Fitting a minibinder to the pyocin activator protein PrtN

How does a small helical protein hold a surface where greasy and polar groups lie side by side? This site on PrtN mixes leucine, proline and phenylalanine with threonines, asparagines and charged residues. A binder must cover the nonpolar patches without leaving nearby polar groups buried and unpartnered.

The target sequence is: MSDLVKRLESQFNTALLPAETVRVNFFPHLSEDTFNRRARANDLGFPIIRTDRSQKAAMFVHVDDLASYLESRRTVAVHEHVTLSRSMSHA

The starting binder, 63 residues long, is: SSEEEEREADLARLRGYERLAEQFLRSLQEQERRDGPTPQVQLQIRIVKKMLAKVRRAIRERQ

Backbone model:
Amino acid sequence: MSDLVKRLESQFNTALLPAETVRVNFFPHLSEDTFNRRARANDLGFPIIRTDRSQKAAMFVHVDDLASYLESRRTVAVHEHVTLSRSMSHA
Amino acid sequence: SSEEEEREADLARLRGYERLAEQFLRSLQEQERRDGPTPQVQLQIRIVKKMLAKVRRAIRERQ
């Protein structure tokens, strides 16, 4: 279990987060309706666990999957930072 | 049957989700008692209660 997974479990006291908990903490720029639409379309970049396929289904995110997503976003950001810093140093 | 096995597996999975959600709710309620109500804790309690109701509905539909 990665250090990030341990930190998320400690912060939230659960391994399975309600999708709305994930939204309010990590995607506050998305409305509940927009976030849920993208979740149902599997368009957020991490798996959504659903109780069924209805629009009324409970939706969860496993902390392992959230951690993997956050690490992926960090990796992309580091790459962009290094690329831009090298370009600016040559300007 | 295969359908009954799938239904029983679904129920077991949903009971697991229910148990975890109930543990999470108790943890938040204990935090509220200890530290007093804050908007953040109260929001999380509302979120978990709504999700728990959906899990319990899904369980009822399969019984």
């Amino acid at each position: 279990m990665s250090d990030l997974v341990k930190r998320l479990e400690s912060q939230f006291n659960t391994a399975l987060l309600p999708a709305e908990t994930v939204r309010v903490n990590f995607f506050p720029h998305l409305s509940e309706d927009t976030f849920n639409r993208r979740a149902r379309a599997n368009d957020l970049g991490f798996p959504i666990i659903r109780t069924d396929r209805s629009q009324k289904a409970a939706m969860f995110v496993h902390v392992d999957d959230l951690a993997s997503y956050l690490e992926s976003r960090r990796t992309v950001a580091v790459h962009e930072h290094v690329t831009l810093s090298r370009s600016m140093s040559h300007a | 049957s295969s359908e009954e096995e799938e239904r029983e597996a679904d129920l077991a999975r949903l009971r697991g989700y229910e148990r975890l959600a109930e543990q999470f709710l108790r943890s938040l309620q204990e935090q509220e008692r200890r530290d007093g109500p804050t908007p953040q804790v109260q929001l999380q309690i509302r979120i978990v209660k709504k999700m728990l109701a959906k899990v319990r509905r899904a369980i009822r539909e399969r019984q």

Every structure and outcome here comes from computation, not from measurement.

The binder presents two helices. The first carries L14, Y17, F24 and S27, and the second runs along the target from L43 to E61. Each trial makes one replacement in the incumbent, the best design so far, and is judged against it.

Problem. Binder L43, on the second helix, rests against target V24. What does L43->F do?

Solution. The variant is expected to be a weaker binder. It cannot be placed reliably on the target, so its contacts are unknown. A rigid ring may fit beside the valine less easily than leucine does.

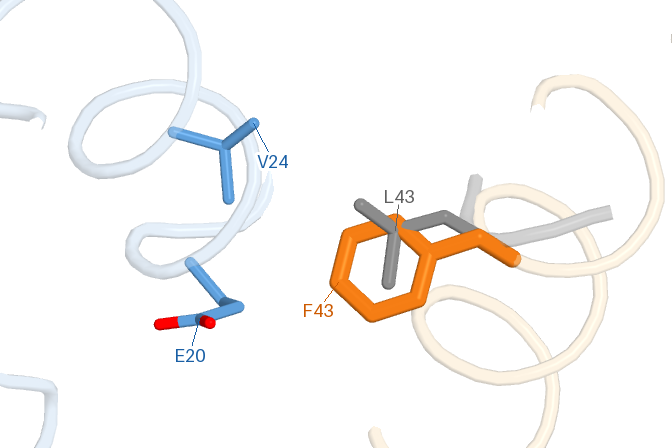
L43->F beside target E20 and V24, with the old side chain gray, the new one orange and target residues blue. Throughout, dashed lines are the polar contacts of just the one model drawn; the text counts only contacts that most of the models share.

Problem. Binder K54 lies against A58 in a target loop. How does K54->W fare?

Solution. This design is expected to be a much weaker binder, and its position on the target is uncertain. Tryptophan removes a charge and swaps a flexible chain for a broad ring, either of which could be responsible.

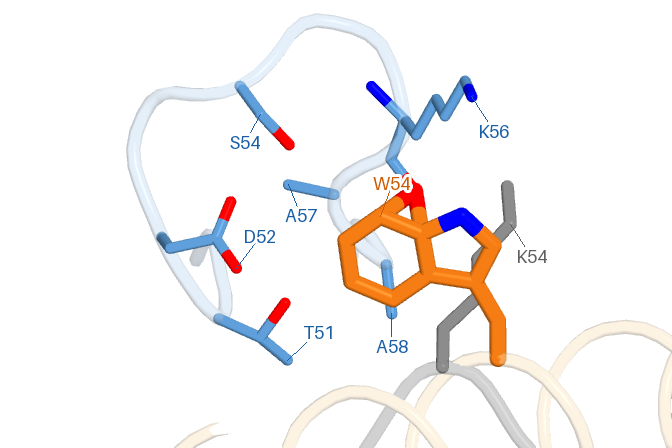
K54->W with target T51, D52, S54, K56, A57 and A58.

Problem. Binder R57 hydrogen-bonds to the backbone of target K56. What follows from R57->L?

Solution. Predicted binding is about the same. Leucine makes no lasting contact, while binder F24 picks up target F12. The arginine's bond seems dispensable, perhaps because water can replace it. The incumbent keeps R57.

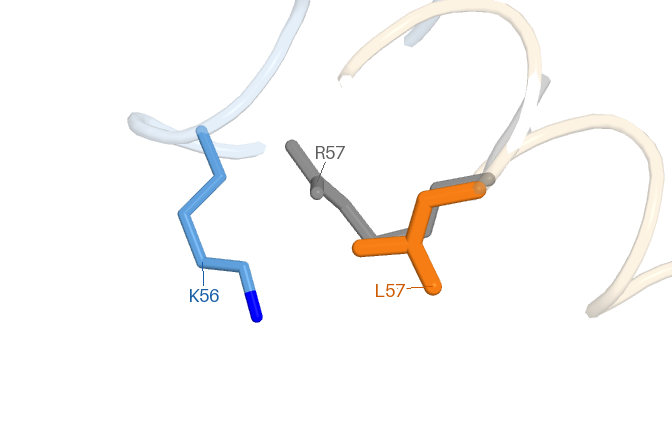
R57->L with target K56.

Problem. Binder I47 sits against target P18 and E20. Does I47->V, one carbon smaller, make a difference?

Solution. The result is expected to be a much weaker binder. No dependable bound arrangement emerges, so we can only infer that isoleucine's extra reach fills a space that matters.

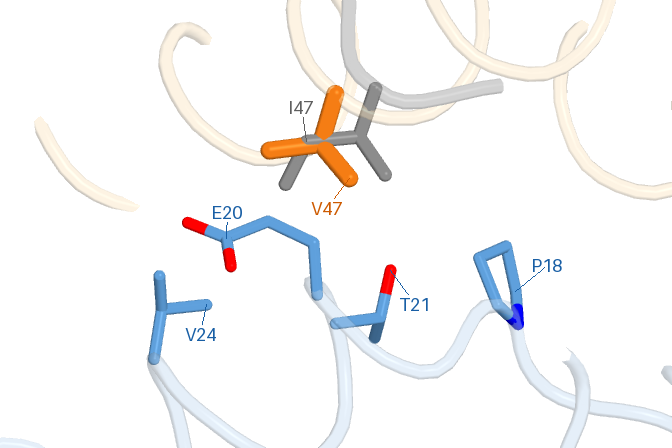
I47->V with target P18, E20, T21 and V24.

Problem. Return to binder K54, next to target A58. What about K54->H?

Solution. It is expected to be a weaker binder, though the loss is smaller than with tryptophan. Again the docking is uncertain. Both rings give up lysine's flexibility and dependable positive charge, which suggests that this loop prefers one or both.

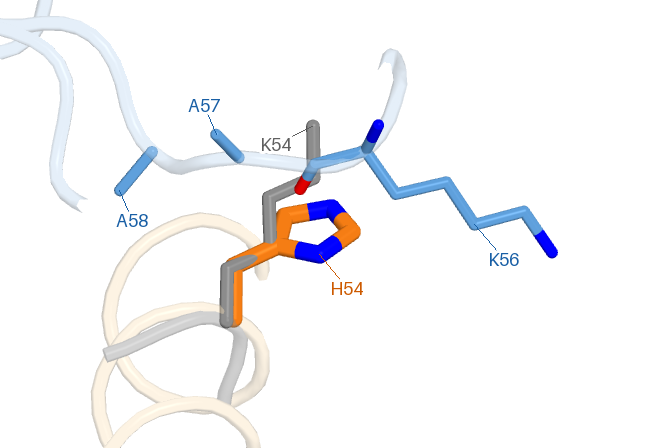
K54->H with target K56, A57 and A58.

Problem. Binder F24, on the first helix, covers target T14 and P18. What happens with F24->W?

Solution. We get what is expected to be a weaker binder, without a trustworthy model of the complex. Aromatic rings often stack well on proline, but the larger one may not fit here.

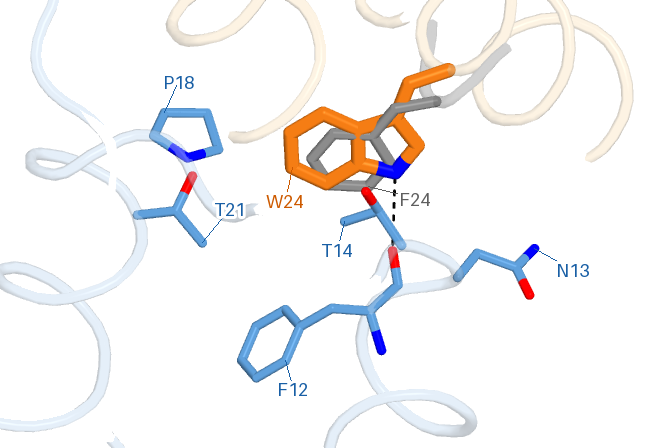
F24->W with target F12, N13, T14, P18 and T21.

Problem. Binder L20 only grazes target L16. How does L20->E compare?

Solution. The variant is expected to be a stronger binder and becomes the incumbent. Glutamate hydrogen-bonds to target T14 and lies against L16. Binder F24 also gains target F12, and binder S27 settles against target N13. Glutamate probably suits this mixed spot because its carbon stem meets the leucine while its tip meets the threonine.

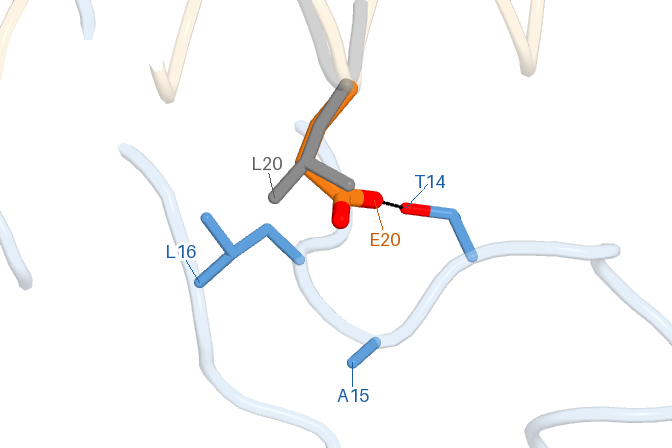
L20->E with target T14, A15 and L16.

Problem. Binder L25 has no persistent contact with the target. What does L25->K bring?

Solution. Expected binding is essentially unchanged. Lysine does not engage the target either, so the position appears to lie outside the interface. L25 stays.

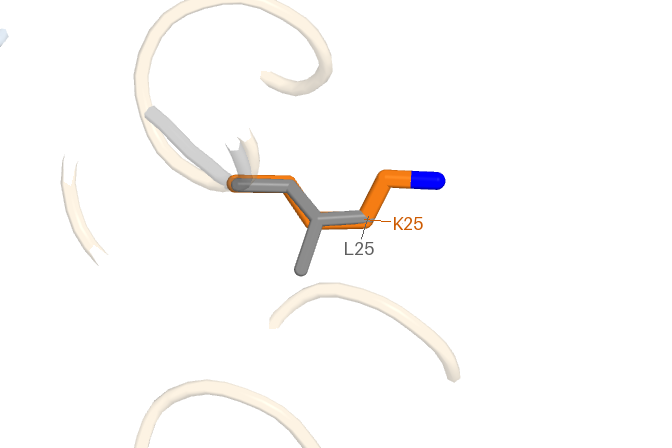
L25->K, with no target residue near enough to draw.

Problem. Binder Q44 lies against target T21 and hydrogen-bonds to it. What is the effect of Q44->Y?

Solution. This one is expected to be a much weaker binder. Tyrosine touches target F12 and T21 and hydrogen-bonds to N25, but the bond to T21 disappears and binder I47 loses its contact with target V24. The ring may gain its partners at the cost of the second helix's seating.

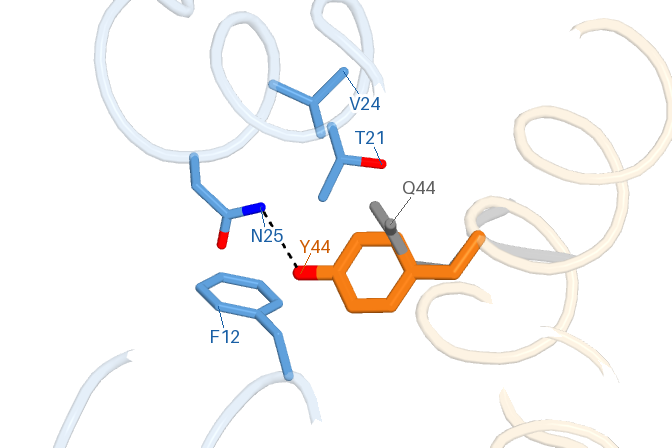
Q44->Y with target F12, T21, V24 and N25.

Problem. In the incumbent, binder F24 meets target F12, T14 and P18. How does F24->R fare?

Solution. A much weaker binder is expected. Arginine merely brushes target F12 and N13. A flexible, charged side chain is probably a poor cover for the largely nonpolar patch that the ring occupied.

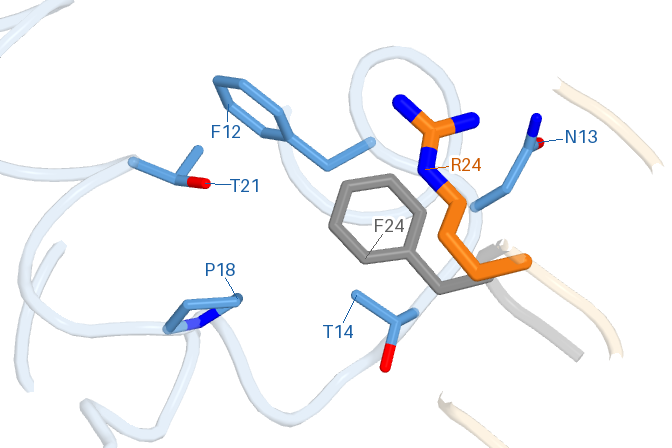
F24->R with target F12, N13, T14, P18 and T21.

Problem. Binder M51, on the second helix, contacts target P18 and F60. What comes of M51->F?

Solution. The design is expected to be a weaker binder. Phenylalanine keeps both partners and adds target A58, yet binder I47 loses P18 and binder V55 loses F60. The ring seems to prop its neighbours away from the surface.

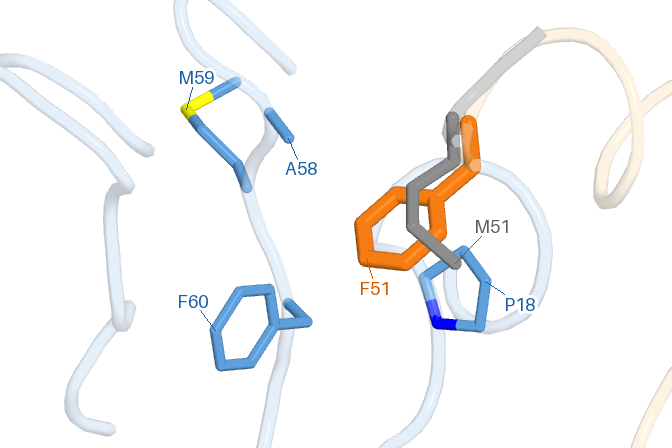
M51->F with target P18, A58, M59 and F60.

Problem. Binder L14 leans on target T51. What does L14->W change?

Solution. It is expected to be a much weaker binder. Tryptophan reaches target R50, T51 and F60. Binder E20 and K54 gain hydrogen bonds to the backbone of target A15 and K56, respectively, and binder A58 meets target T51. These added contacts do not explain the decline.

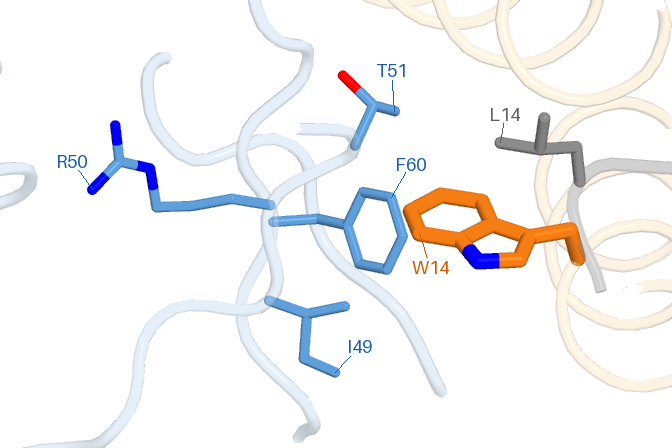
L14->W with target I49, R50, T51 and F60.

Problem. Binder E20 hydrogen-bonds to target T14 and rests on L16. What happens with E20->A?

Solution. The alanine version is expected to be a weaker binder. It keeps neither contact, which suggests that glutamate contributes something of its own beyond removing the original leucine.

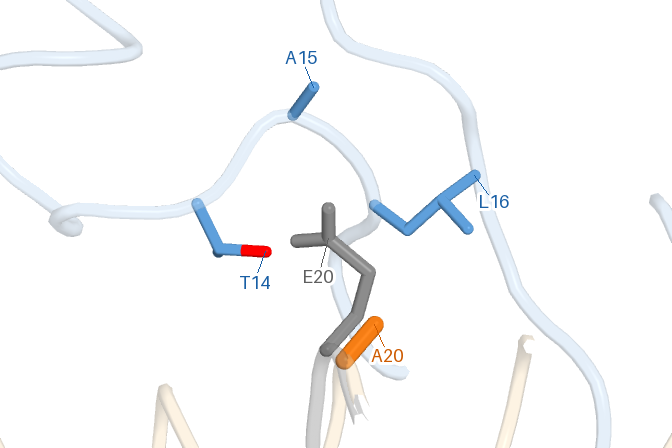
E20->A with target T14, A15 and L16.

Problem. Start again from binder E20, touching target T14 and L16. How does E20->R do?

Solution. Here too, a weaker binder is expected. Arginine keeps the L16 contact but forms no bond to T14. Leucine, alanine and arginine all lack that bond and all trail glutamate, so it is a likely source of the advantage, though negative charge may also help.

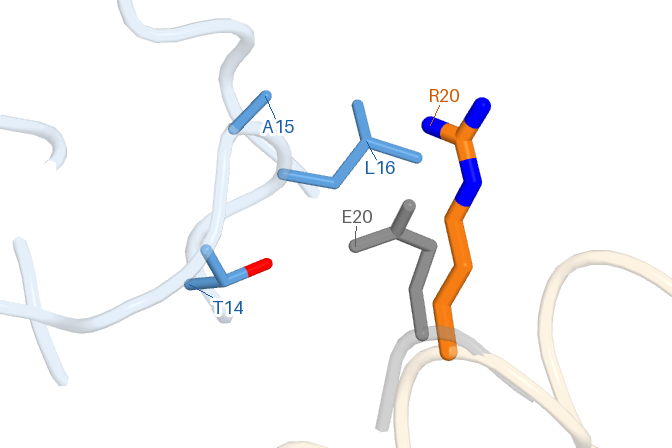
E20->R with target T14, A15 and L16.

Problem. The binder's own A58 makes only glancing contact with target T51. What does A58->I do?

Solution. The variant is expected to bind about as well as the incumbent. Isoleucine and binder Y17 now both rest on target T51. Binder R62 forms a salt bridge with target D52, and binder E61 no longer sits near that like charge. The contacts do not reveal why this brings no gain, and alanine stays.

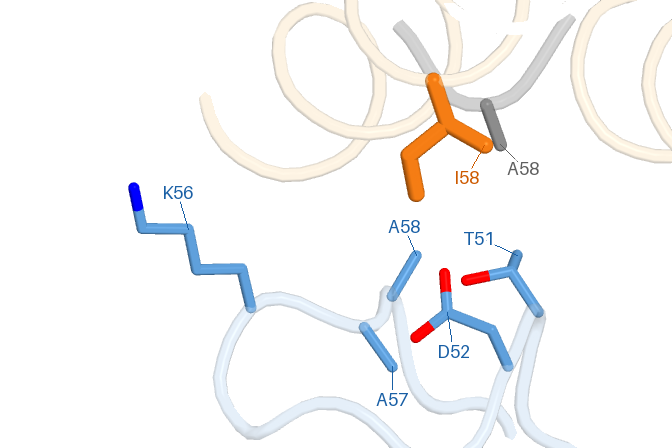
A58->I with target T51, D52, K56, A57 and A58.

Problem. Binder I47 now touches target P18, E20 and V24. What follows from I47->T?

Solution. The design is expected to be a much weaker binder, and its placement is too uncertain to read. Threonine is both shorter and more polar. Since valine also fared badly, lost nonpolar bulk is the simplest shared explanation.

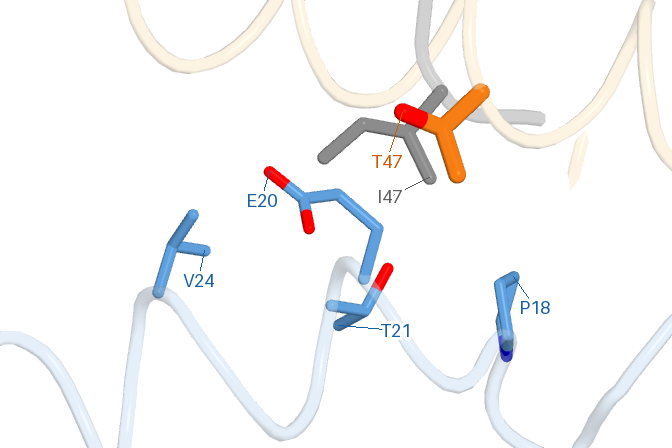
I47->T with target P18, E20, T21 and V24.

Problem. Binder F24 covers target F12, T14 and P18. How does F24->W fare with glutamate now at binder position 20?

Solution. This time it is expected to be a much weaker binder. Tryptophan touches target F12, N13, T14, P18 and T21 and hydrogen-bonds to the F12 backbone, while binder S27 sits less closely against N13. The contacts explain little, but both tryptophan trials are consistent with an oversized ring.

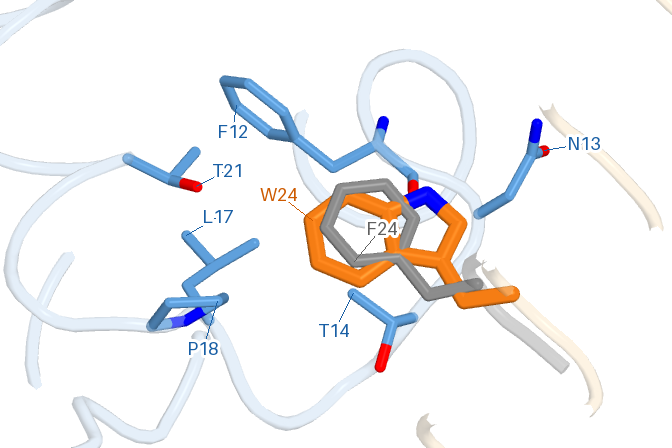
F24->W with target F12, N13, T14, L17, P18 and T21.

Problem. Binder M51 lies against target P18 and F60. What is the effect of M51->A?

Solution. The variant is expected to be a stronger binder and becomes the incumbent. Alanine still touches both partners, although binder Y17 loses target F60. Alanine beats methionine, which beats phenylalanine, so space here is probably tight. A small, helix-favoring residue may let the helix sit more comfortably.

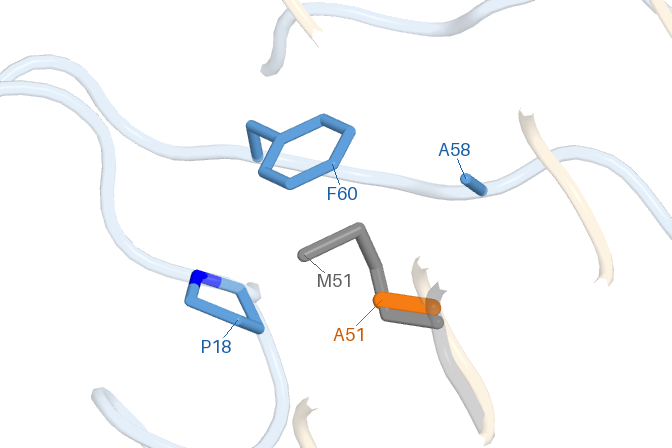
M51->A with target P18, A58 and F60.

The best design carries L20->E and M51->A. It is expected to be a much stronger binder than the starting design, and its interface is modelled with confidence.

Its sequence is: SSEEEEREADLARLRGYEREAEQFLRSLQEQERRDGPTPQVQLQIRIVKKALAKVRRAIRERQ

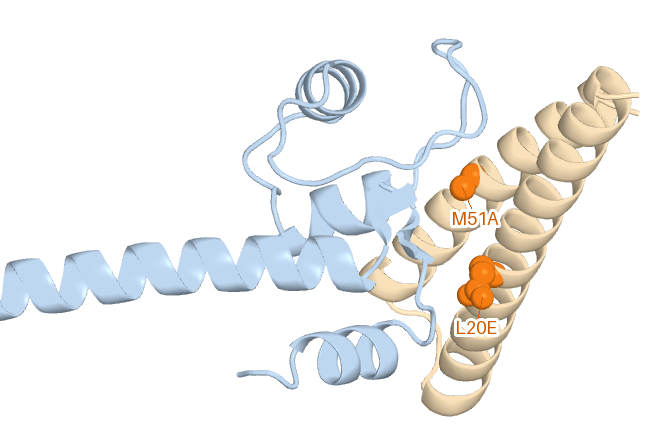
The final complex, with the target pale blue, the binder pale orange and side chains that differ from the start as orange spheres.

What, then, does this target want? The predictions favor a closely fitted nonpolar core around target P18: phenylalanine at binder position 24, isoleucine at 47 and a small alanine at 51. Leucines at binder 14 and 43 meet target T51 and V24. Binder Y17, against target L16 and I49, and binder V55, against target F60, extend this surface, though neither was varied.

Around that core, the predictions favor glutamate at binder 20 for target T14, glutamine at 44 for target T21, and lysine at 54 along target K56 and A58. The final model also has an untested hydrogen bond from binder S27 to target N13 and an untested salt bridge from binder K50 to target E32. Binder positions 25, 57 and 58 each tolerate the one alternative tried.

The predictions disfavor shortening binder I47, putting arginine at 24, giving up the glutamate at 20, and introducing larger or more rigid rings at 14, 24, 43, 44, 51 or 54. On this surface, they favor a side chain that fits over one that merely touches more.